The surface this nanobody covers on its target, bacterial glutaredoxin 2, is made largely of two helical stretches, where lysines surround an exposed tyrosine and a small hydrophobic patch.

Target sequence: MTLFTKPGCEKCHYITDKFDLPALGIREDILAPDNPEALAHLAWHELVDVAERELPILVLDDMSHISGAIKIKSYLSKQAVGA

Starting binder: QVQLQESGGGLVQAGGSLRLSCAASGSVEGIDEYDWDRQAPGKQRELVATIDKDDLTLYADSVKGRFTISRDNAKNTVYLQMNSLKPEDTAVYYCNAEELLYRLRYIKYWGQGTQVTVSS

Co-folded model of the target and the binder:
Amino acid sequence: MTLFTKPGCEKCHYITDKFDLPALGIREDILAPDNPEALAHLAWHELVDVAERELPILVLDDMSHISGAIKIKSYLSKQAVGA
Amino acid sequence: QVQLQESGGGLVQAGGSLRLSCAASGSVEGIDEYDWDRQAPGKQRELVATIDKDDLTLYADSVKGRFTISRDNAKNTVYLQMNSLKPEDTAVYYCNAEELLYRLRYIKYWGQGTQVTVSS
């Protein structure tokens, strides 16, 4: 699974601080000008327009996505890592 | 231990407003985050709003622009201001709180719920 974030995104930071992403098998791809691989990965999933409207975005193993911190929180809380 | 008591629910006409309160008591110093959830009859529980330790707020799409979560740390109380209410907002509303025990480990406490009924 991949979590797309960007610098200065408070809602992205909320997810990365609350959840143990490595333990959940989640890679963070930071959408920054000095990280063209993350931008290419986002474009490969066809999520550029989604990311312009809302971050963070979680891409699941089935290639579906969840956009927005509250939905991602609800999803990850059910994955049963931590309290 | 943490105790949560919701209040402010009731019957209201569509287009109306309610303010829910959630009073926290007990060992409240470790509470890191508050949530409001709701559950309509025959439906799954839905996370409605969150406020974290830094006052970051998150809202479900179904309530954005209509609902506002806030807190008063002096009173250990969290509020949900619900405006422009719709019949679809009819549910039992639950306050819940998360306490951080240690890095990335949380305990969750639940209130007993307060009924909100929105008539058309």

Numbering is sequential along each chain and follows no antibody scheme. All structures and outcomes here are computed predictions, and none has been checked by experiment.

At the start, binder Leu47, Leu56 and Leu58 cover a patch that includes target Tyr14, Ala69 and Ile70. Binder Glu33, Asp35 and Glu98 offer negative charge to target Lys18 and Lys73, and binder Thr50 hydrogen-bonds to Lys73. From CDR3, Leu104 lies against target Phe19 and Asp20, and Tyr106 against Lys18. This design is the first running best, and each round mutates whichever design holds that place.

Round 1. On this prediction, D35L with Y106N would make binding weaker. In binder CDR1, Asp35 forms a salt bridge with target Lys73, which the nonpolar leucine only grazes. In CDR3, the short Asn106 gives up the tyrosine's packing on target Lys18. Binder Asp32 and Asp52 now pair with Lys18 in place of Glu33 and Glu98, and Thr50 loses its hydrogen bond to Lys73. Both lysines are disturbed, so either mutation could be responsible.

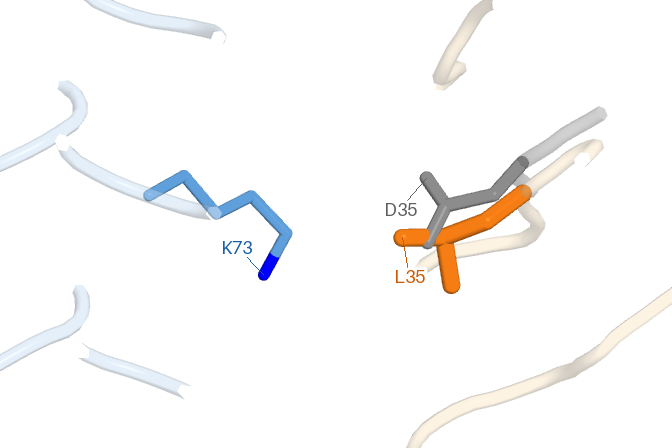
D35L beside target Lys73, with the old side chain in gray, the new one in orange and the target in blue. Throughout, dashed lines are the polar contacts of just the one model drawn; a bond that most other predictions lack is treated as absent in the text.

Round 2. The Y106F change is predicted to hurt binding. Binder Tyr106 rests on target Lys18, and phenylalanine keeps the ring while dropping the hydroxyl. Even so, the variant cannot be placed reliably on the target. The hydroxyl may matter in this version of the loop, though the starting contacts do not show why.

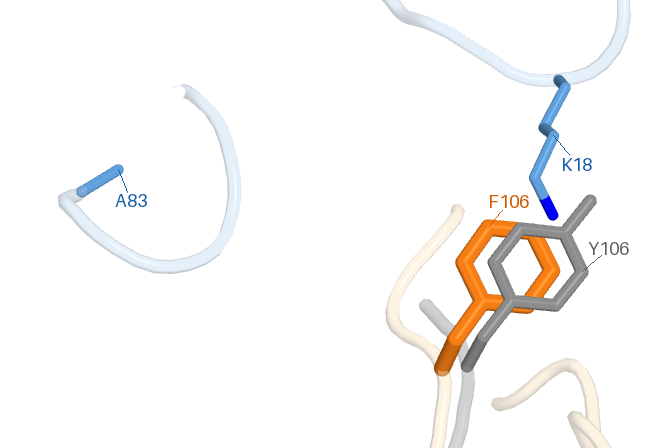
Y106F with target Lys18 and Ala83.

Round 3. Carrying R105Q, the binder is expected to attach to the target less firmly. Arg105 in CDR3 only brushes target Gly82, and the neutral glutamine finds no lasting partner. So small a loss of contact does little to explain the result.

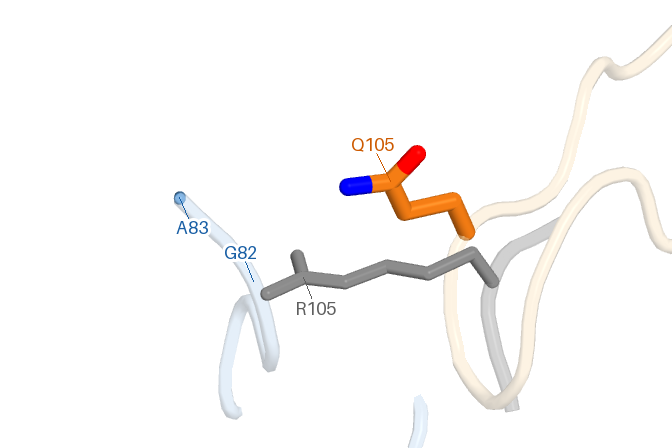
R105Q near target Gly82 and Ala83.

Round 4. The variant with R105N and Y106F is built from the running best, and is predicted to be much the weaker binder. With no dependable model of the complex, neither the arginine's light touch on target Gly82 nor the ring's packing on Lys18 can be followed. The drop exceeds that of Y106F alone, suggesting that the asparagine adds a cost.

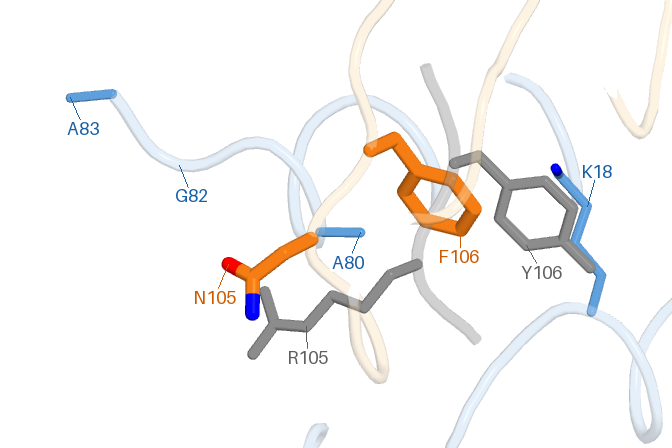
R105N and Y106F with target Lys18, Ala80, Gly82 and Ala83.

Round 5. The model says R105N alone weakens the interface with the target. The asparagine loses the arginine's marginal contact with target Gly82 and gains nothing stable. Both neutral amides now fall short, so the length or charge of binder Arg105 may help indirectly, perhaps by shaping CDR3.

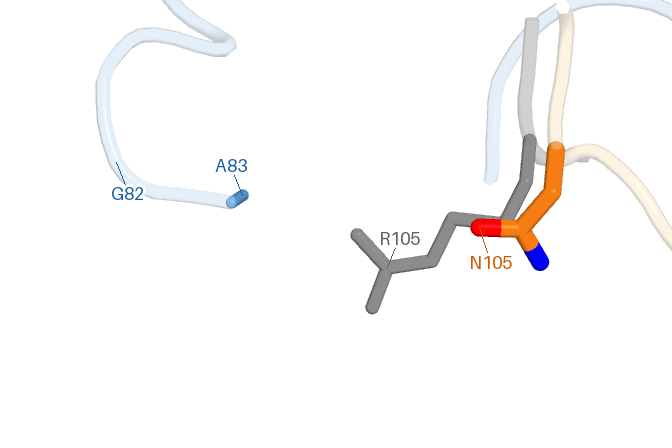
R105N near target Gly82 and Ala83.

Round 6. Y106E, applied to this binder, yields a far looser predicted complex. A glutamate could in principle pair with target Lys18, but it removes the ring that lies against that lysine, and no convincing binding arrangement emerges. In the starting CDR3, a nearby opposite charge does not appear to substitute for the tyrosine.

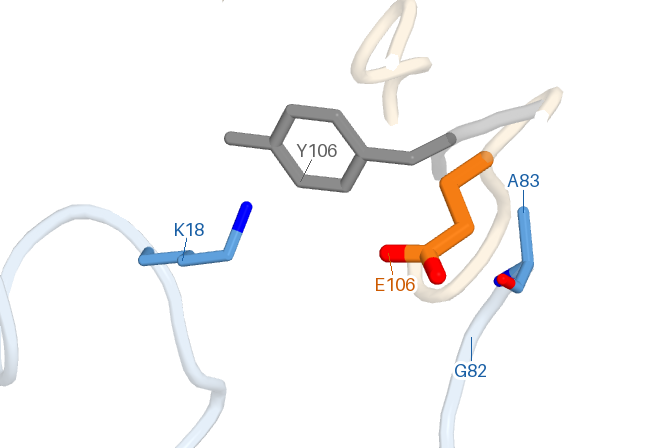
Y106E laid onto the earlier design's pose, with target Lys18, Gly82 and Ala83.

Round 7. On this prediction, R105E with Y106F would make binding much weaker. The charge beside target Gly82 is reversed, the ring on target Lys18 loses its hydroxyl, and the binder's position becomes uncertain. This is again a larger drop than for Y106F alone, consistent with a preference for arginine at binder position 105. The starting design remains the running best.

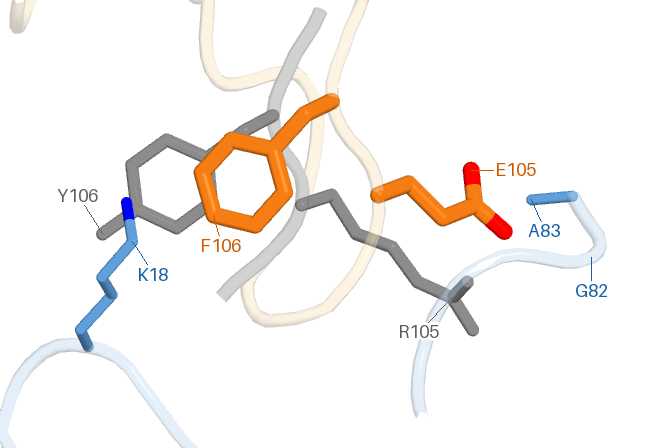
R105E and Y106F with target Lys18, Gly82 and Ala83.

Round 8. The D35N change helps predicted binding. The salt bridge from binder Asp35 to target Lys73 becomes a hydrogen bond from asparagine, and binder Glu98 gains a salt bridge to the same lysine. Binder Glu33 already pairs with Lys73, so a neutral amide may ease crowding among the acids and let Glu98 join in. Unlike the leucine of round 1, it still offers the lysine a polar partner. D35N is carried forward.

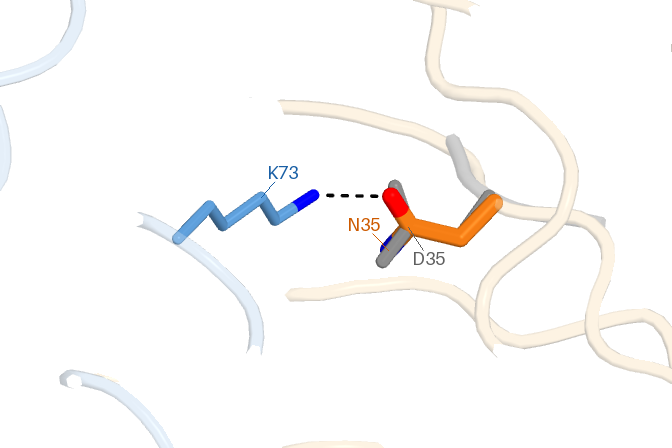
D35N beside target Lys73.

Round 9. Carrying N35D, T50W and Y59G, the binder is expected to attach far less firmly. The first mutation undoes the previous gain. In CDR2, bulky tryptophan replaces the threonine that hydrogen-bonds to target Lys73, and glycine replaces a tyrosine that just reaches target Ile70. The complex has no trustworthy geometry. Crowding near Lys73 and a more flexible backbone are both plausible causes, but the three effects cannot be separated.

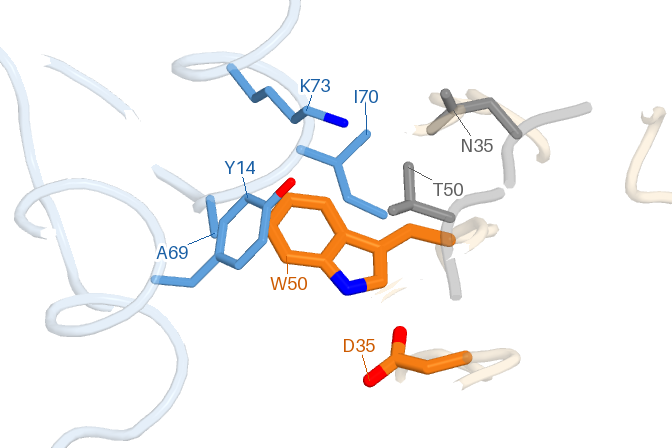
T50W and N35D with target Tyr14, Ala69, Ile70 and Lys73.

Round 10. The variant with L104R and Y106L, built from the running best, is the weaker binder in the model. Binder Leu104 lies across target Lys18, Phe19 and Asp20, whereas arginine only skims Asp20 despite their opposite charges. Leu106 likewise keeps just a trace of the tyrosine's contact with Lys18. CDR3 gives up packing at both positions with nothing in exchange, which probably accounts for the loss.

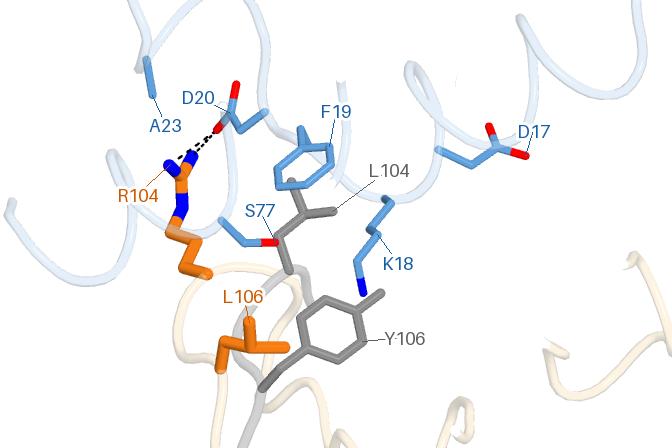
L104R and Y106L with target Asp17, Lys18, Phe19, Asp20, Ala23 and Ser77.

Round 11. The model says L101I, R103K and L104S together strengthen the interface. Binder position 101 has no stable target contact before or after. Arg103 has none either, but Lys103 lies along target Asp17, Lys18, Phe19 and Asp20 and hydrogen-bonds to the backbone of Thr16. Ser104 trades the leucine's packing for a backbone-to-backbone hydrogen bond with target Lys18 and a hydrogen bond to the backbone of Asp20.

In effect, the packing moves one residue along CDR3, and the loop now grips the target's main chain where a helix ends. A small residue at 104 may permit this close approach, though no mutation is isolated. All three enter the running best.

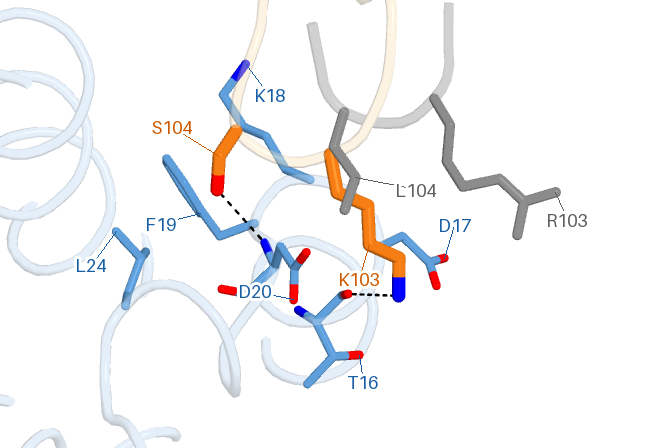
L104S and R103K, with the old binder laid onto the new pose, beside target Thr16, Asp17, Lys18, Phe19, Asp20 and Leu24.

Round 12. Y102R with Y106E, applied to this binder, yields a tighter predicted complex. Binder Tyr106 by now hydrogen-bonds to target Ser77, and the glutamate loses that bond without finding another partner. Position 102 makes no steady contact as either residue. The visible gain is elsewhere, as binder Leu100 settles against target Lys18.

Y106E alone is strongly unfavorable in round 6, where the tyrosine packs on Lys18. The remodelled loop may no longer need that ring, or Arg102 may compensate. Both mutations are carried forward.

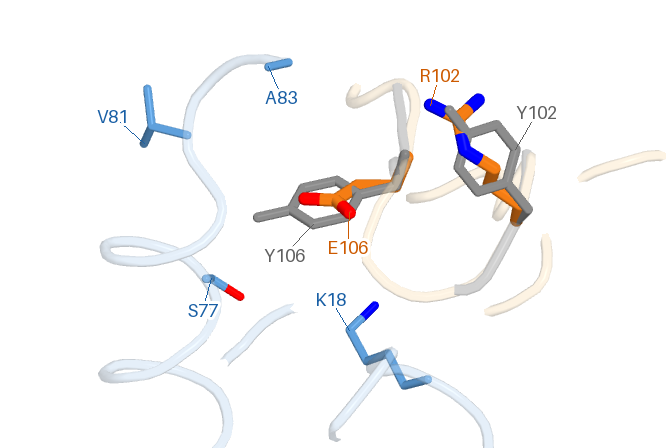
Y106E and Y102R with target Lys18, Ser77, Val81 and Ala83.

Round 13. On this prediction, T50N with L58V would make binding much weaker. In CDR2, Thr50 hydrogen-bonds to target Lys73, while Leu58 spans target Lys11, Tyr14, Ala69 and Ile70. The variant has no reliable placement. Valine may be too short to bridge the two helical stretches, and asparagine may present its polar group at the wrong angle, but either could dominate.

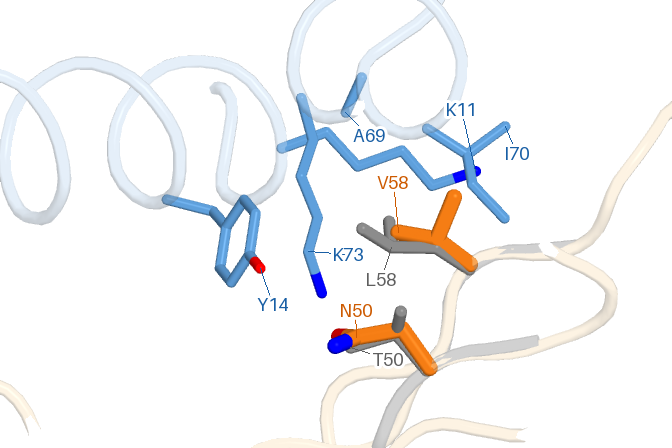
L58V and T50N laid onto the earlier design's pose, with target Lys11, Tyr14, Ala69, Ile70 and Lys73.

Round 14. The Y59K and S104T changes together hurt predicted binding badly. Binder position 59 stays at the fringe of target Ile70. Thr104, however, loses the serine's bonds to the backbone of target Lys18 and Asp20, and only grazes Ala23 and Ala80. Binder Lys103 comes off Lys18, and the salt bridge from binder Lys64 to target Glu54 disappears. A new one between binder Glu106 and Lys18 does not make up the difference. Threonine's extra methyl group may displace the loop, although Y59K could also contribute.

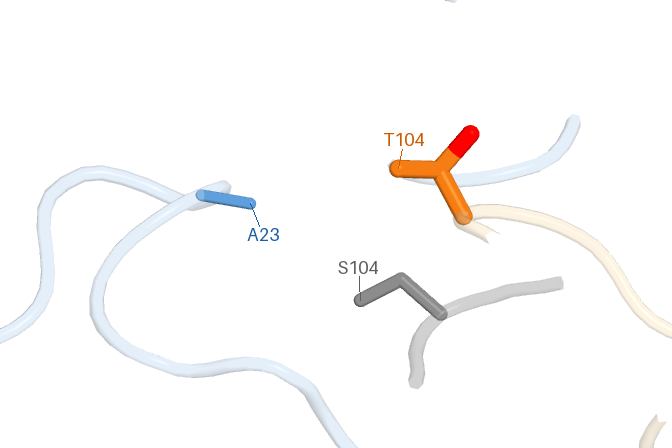
S104T near target Ala23, with the old binder laid onto the new pose.

Round 15. Carrying E33H, L100E and S104E, the binder is expected to attach far less firmly. In CDR1, Glu33 packs against and hydrogen-bonds to target Tyr14 while pairing with both Lys18 and Lys73, and histidine lacks the negative charge for that pairing. Glutamates replace the leucine resting on Lys18 and the serine holding the target's backbone, the latter close to acidic Asp20. No credible complex is found, and any of the three could be the cause.

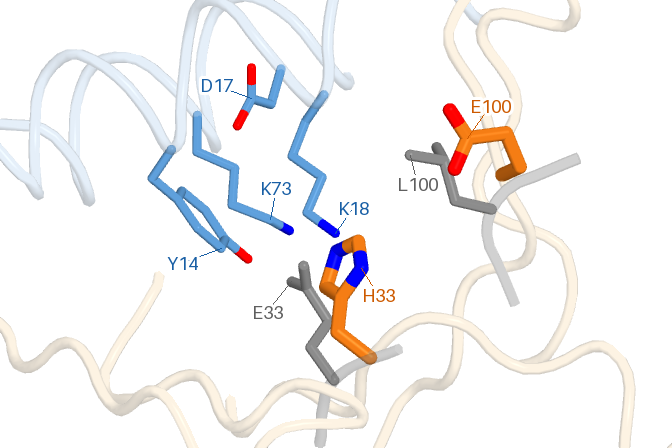
E33H and L100E with target Tyr14, Asp17, Lys18 and Lys73.

Round 16. The variant with E33Y, T50E and S104N, built from the running best, is predicted to be much the weaker binder. Tyrosine removes the charge that links target Lys18 and Lys73. A longer, acidic side chain replaces the threonine bonded to Lys73, and asparagine adds bulk where serine meets the backbone of Lys18 and Asp20. The docking is too uncertain to read new contacts, but an acid at binder position 50 does not rescue this combination.

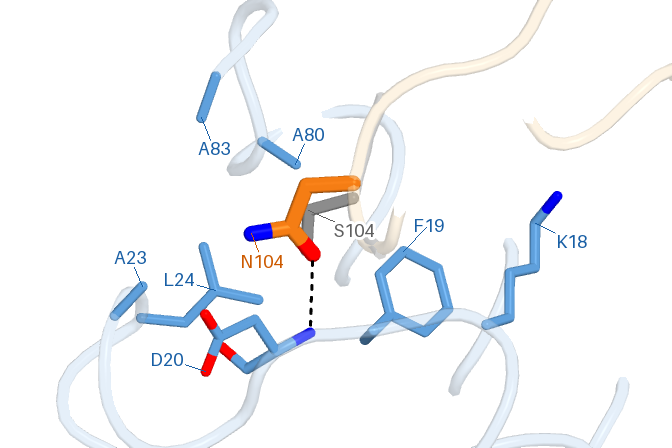
S104N with target Lys18, Phe19, Asp20, Ala23, Leu24, Ala80 and Ala83.

Round 17. The model says I31V with D32S leaves the interface essentially intact. Neither CDR1 position touches the target consistently before or after, which probably explains why trimming one side chain and removing a charge matter so little. The running best is unchanged.

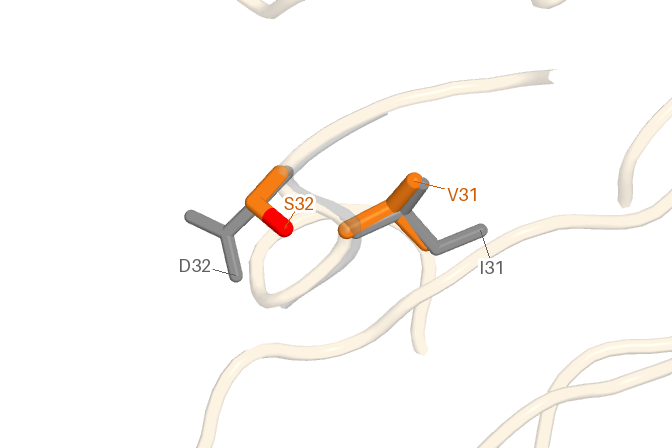
I31V and D32S, with no target residue close enough to draw.

Round 18. V28T, applied to this binder, yields predicted binding about equal to the running best. Threonine keeps valine's branched shape and adds a hydroxyl, at a CDR1 position where neither residue engages the target. The mutation is not kept.

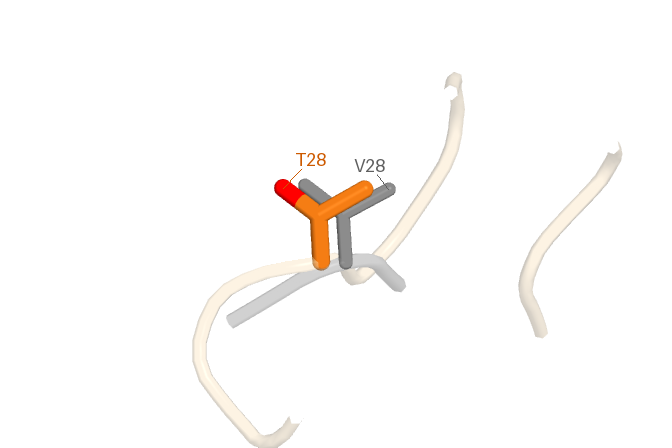
V28T, with no target residue close enough to draw.

The best design overall is the one from round 12, carrying D35N, L101I, Y102R, R103K, L104S and Y106E. It is predicted to bind far better than the start, and its interface is modelled with confidence.

Final binder: QVQLQESGGGLVQAGGSLRLSCAASGSVEGIDEYNWDRQAPGKQRELVATIDKDDLTLYADSVKGRFTISRDNAKNTVYLQMNSLKPEDTAVYYCNAEELIRKSREIKYWGQGTQVTVSS

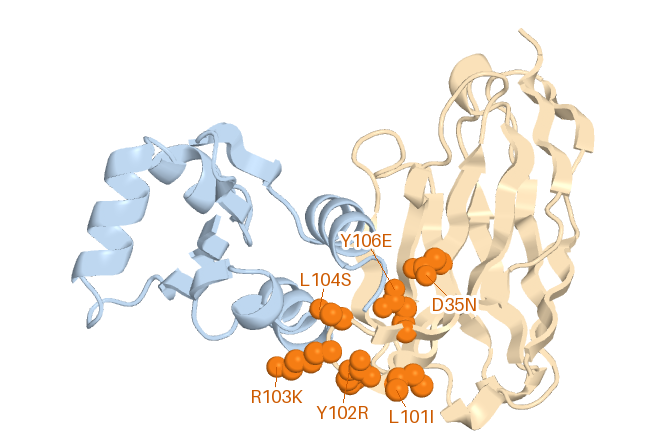
The final complex, with the target in pale blue, the binder in pale orange and side chains that differ from the start as orange spheres.

For this target, the predictions favor a hydrophobic cover with polar partners around it. Binder leucines at 47, 56 and 58 cover the patch around target Tyr14, Ala69 and Ile70. Target Lys18 and Lys73 are best served by glutamates at binder 33 and 98, with small neutral hydrogen-bonding residues, Asn35 and Thr50, beside Lys73. At the rim, binder Asp61 and Lys64 pair with target Lys71 and Glu54. In CDR3, the favored arrangement has Leu100 on target Lys18, Lys103 along the stretch from Thr16 to Asp20, and a small serine at 104 against the target's backbone.

The predictions argue against adding acids merely because the target offers lysines, and against replacing binder Arg105, at least in the starting loop. Variants that alter Glu33, Thr50, Leu58 or Ser104 all fare much worse, though each carries other mutations too. Binder positions 28, 31 and 32 tolerate the modest changes tried, while the preference at 106 appears to depend on the rest of CDR3 and should be reassessed whenever that loop changes.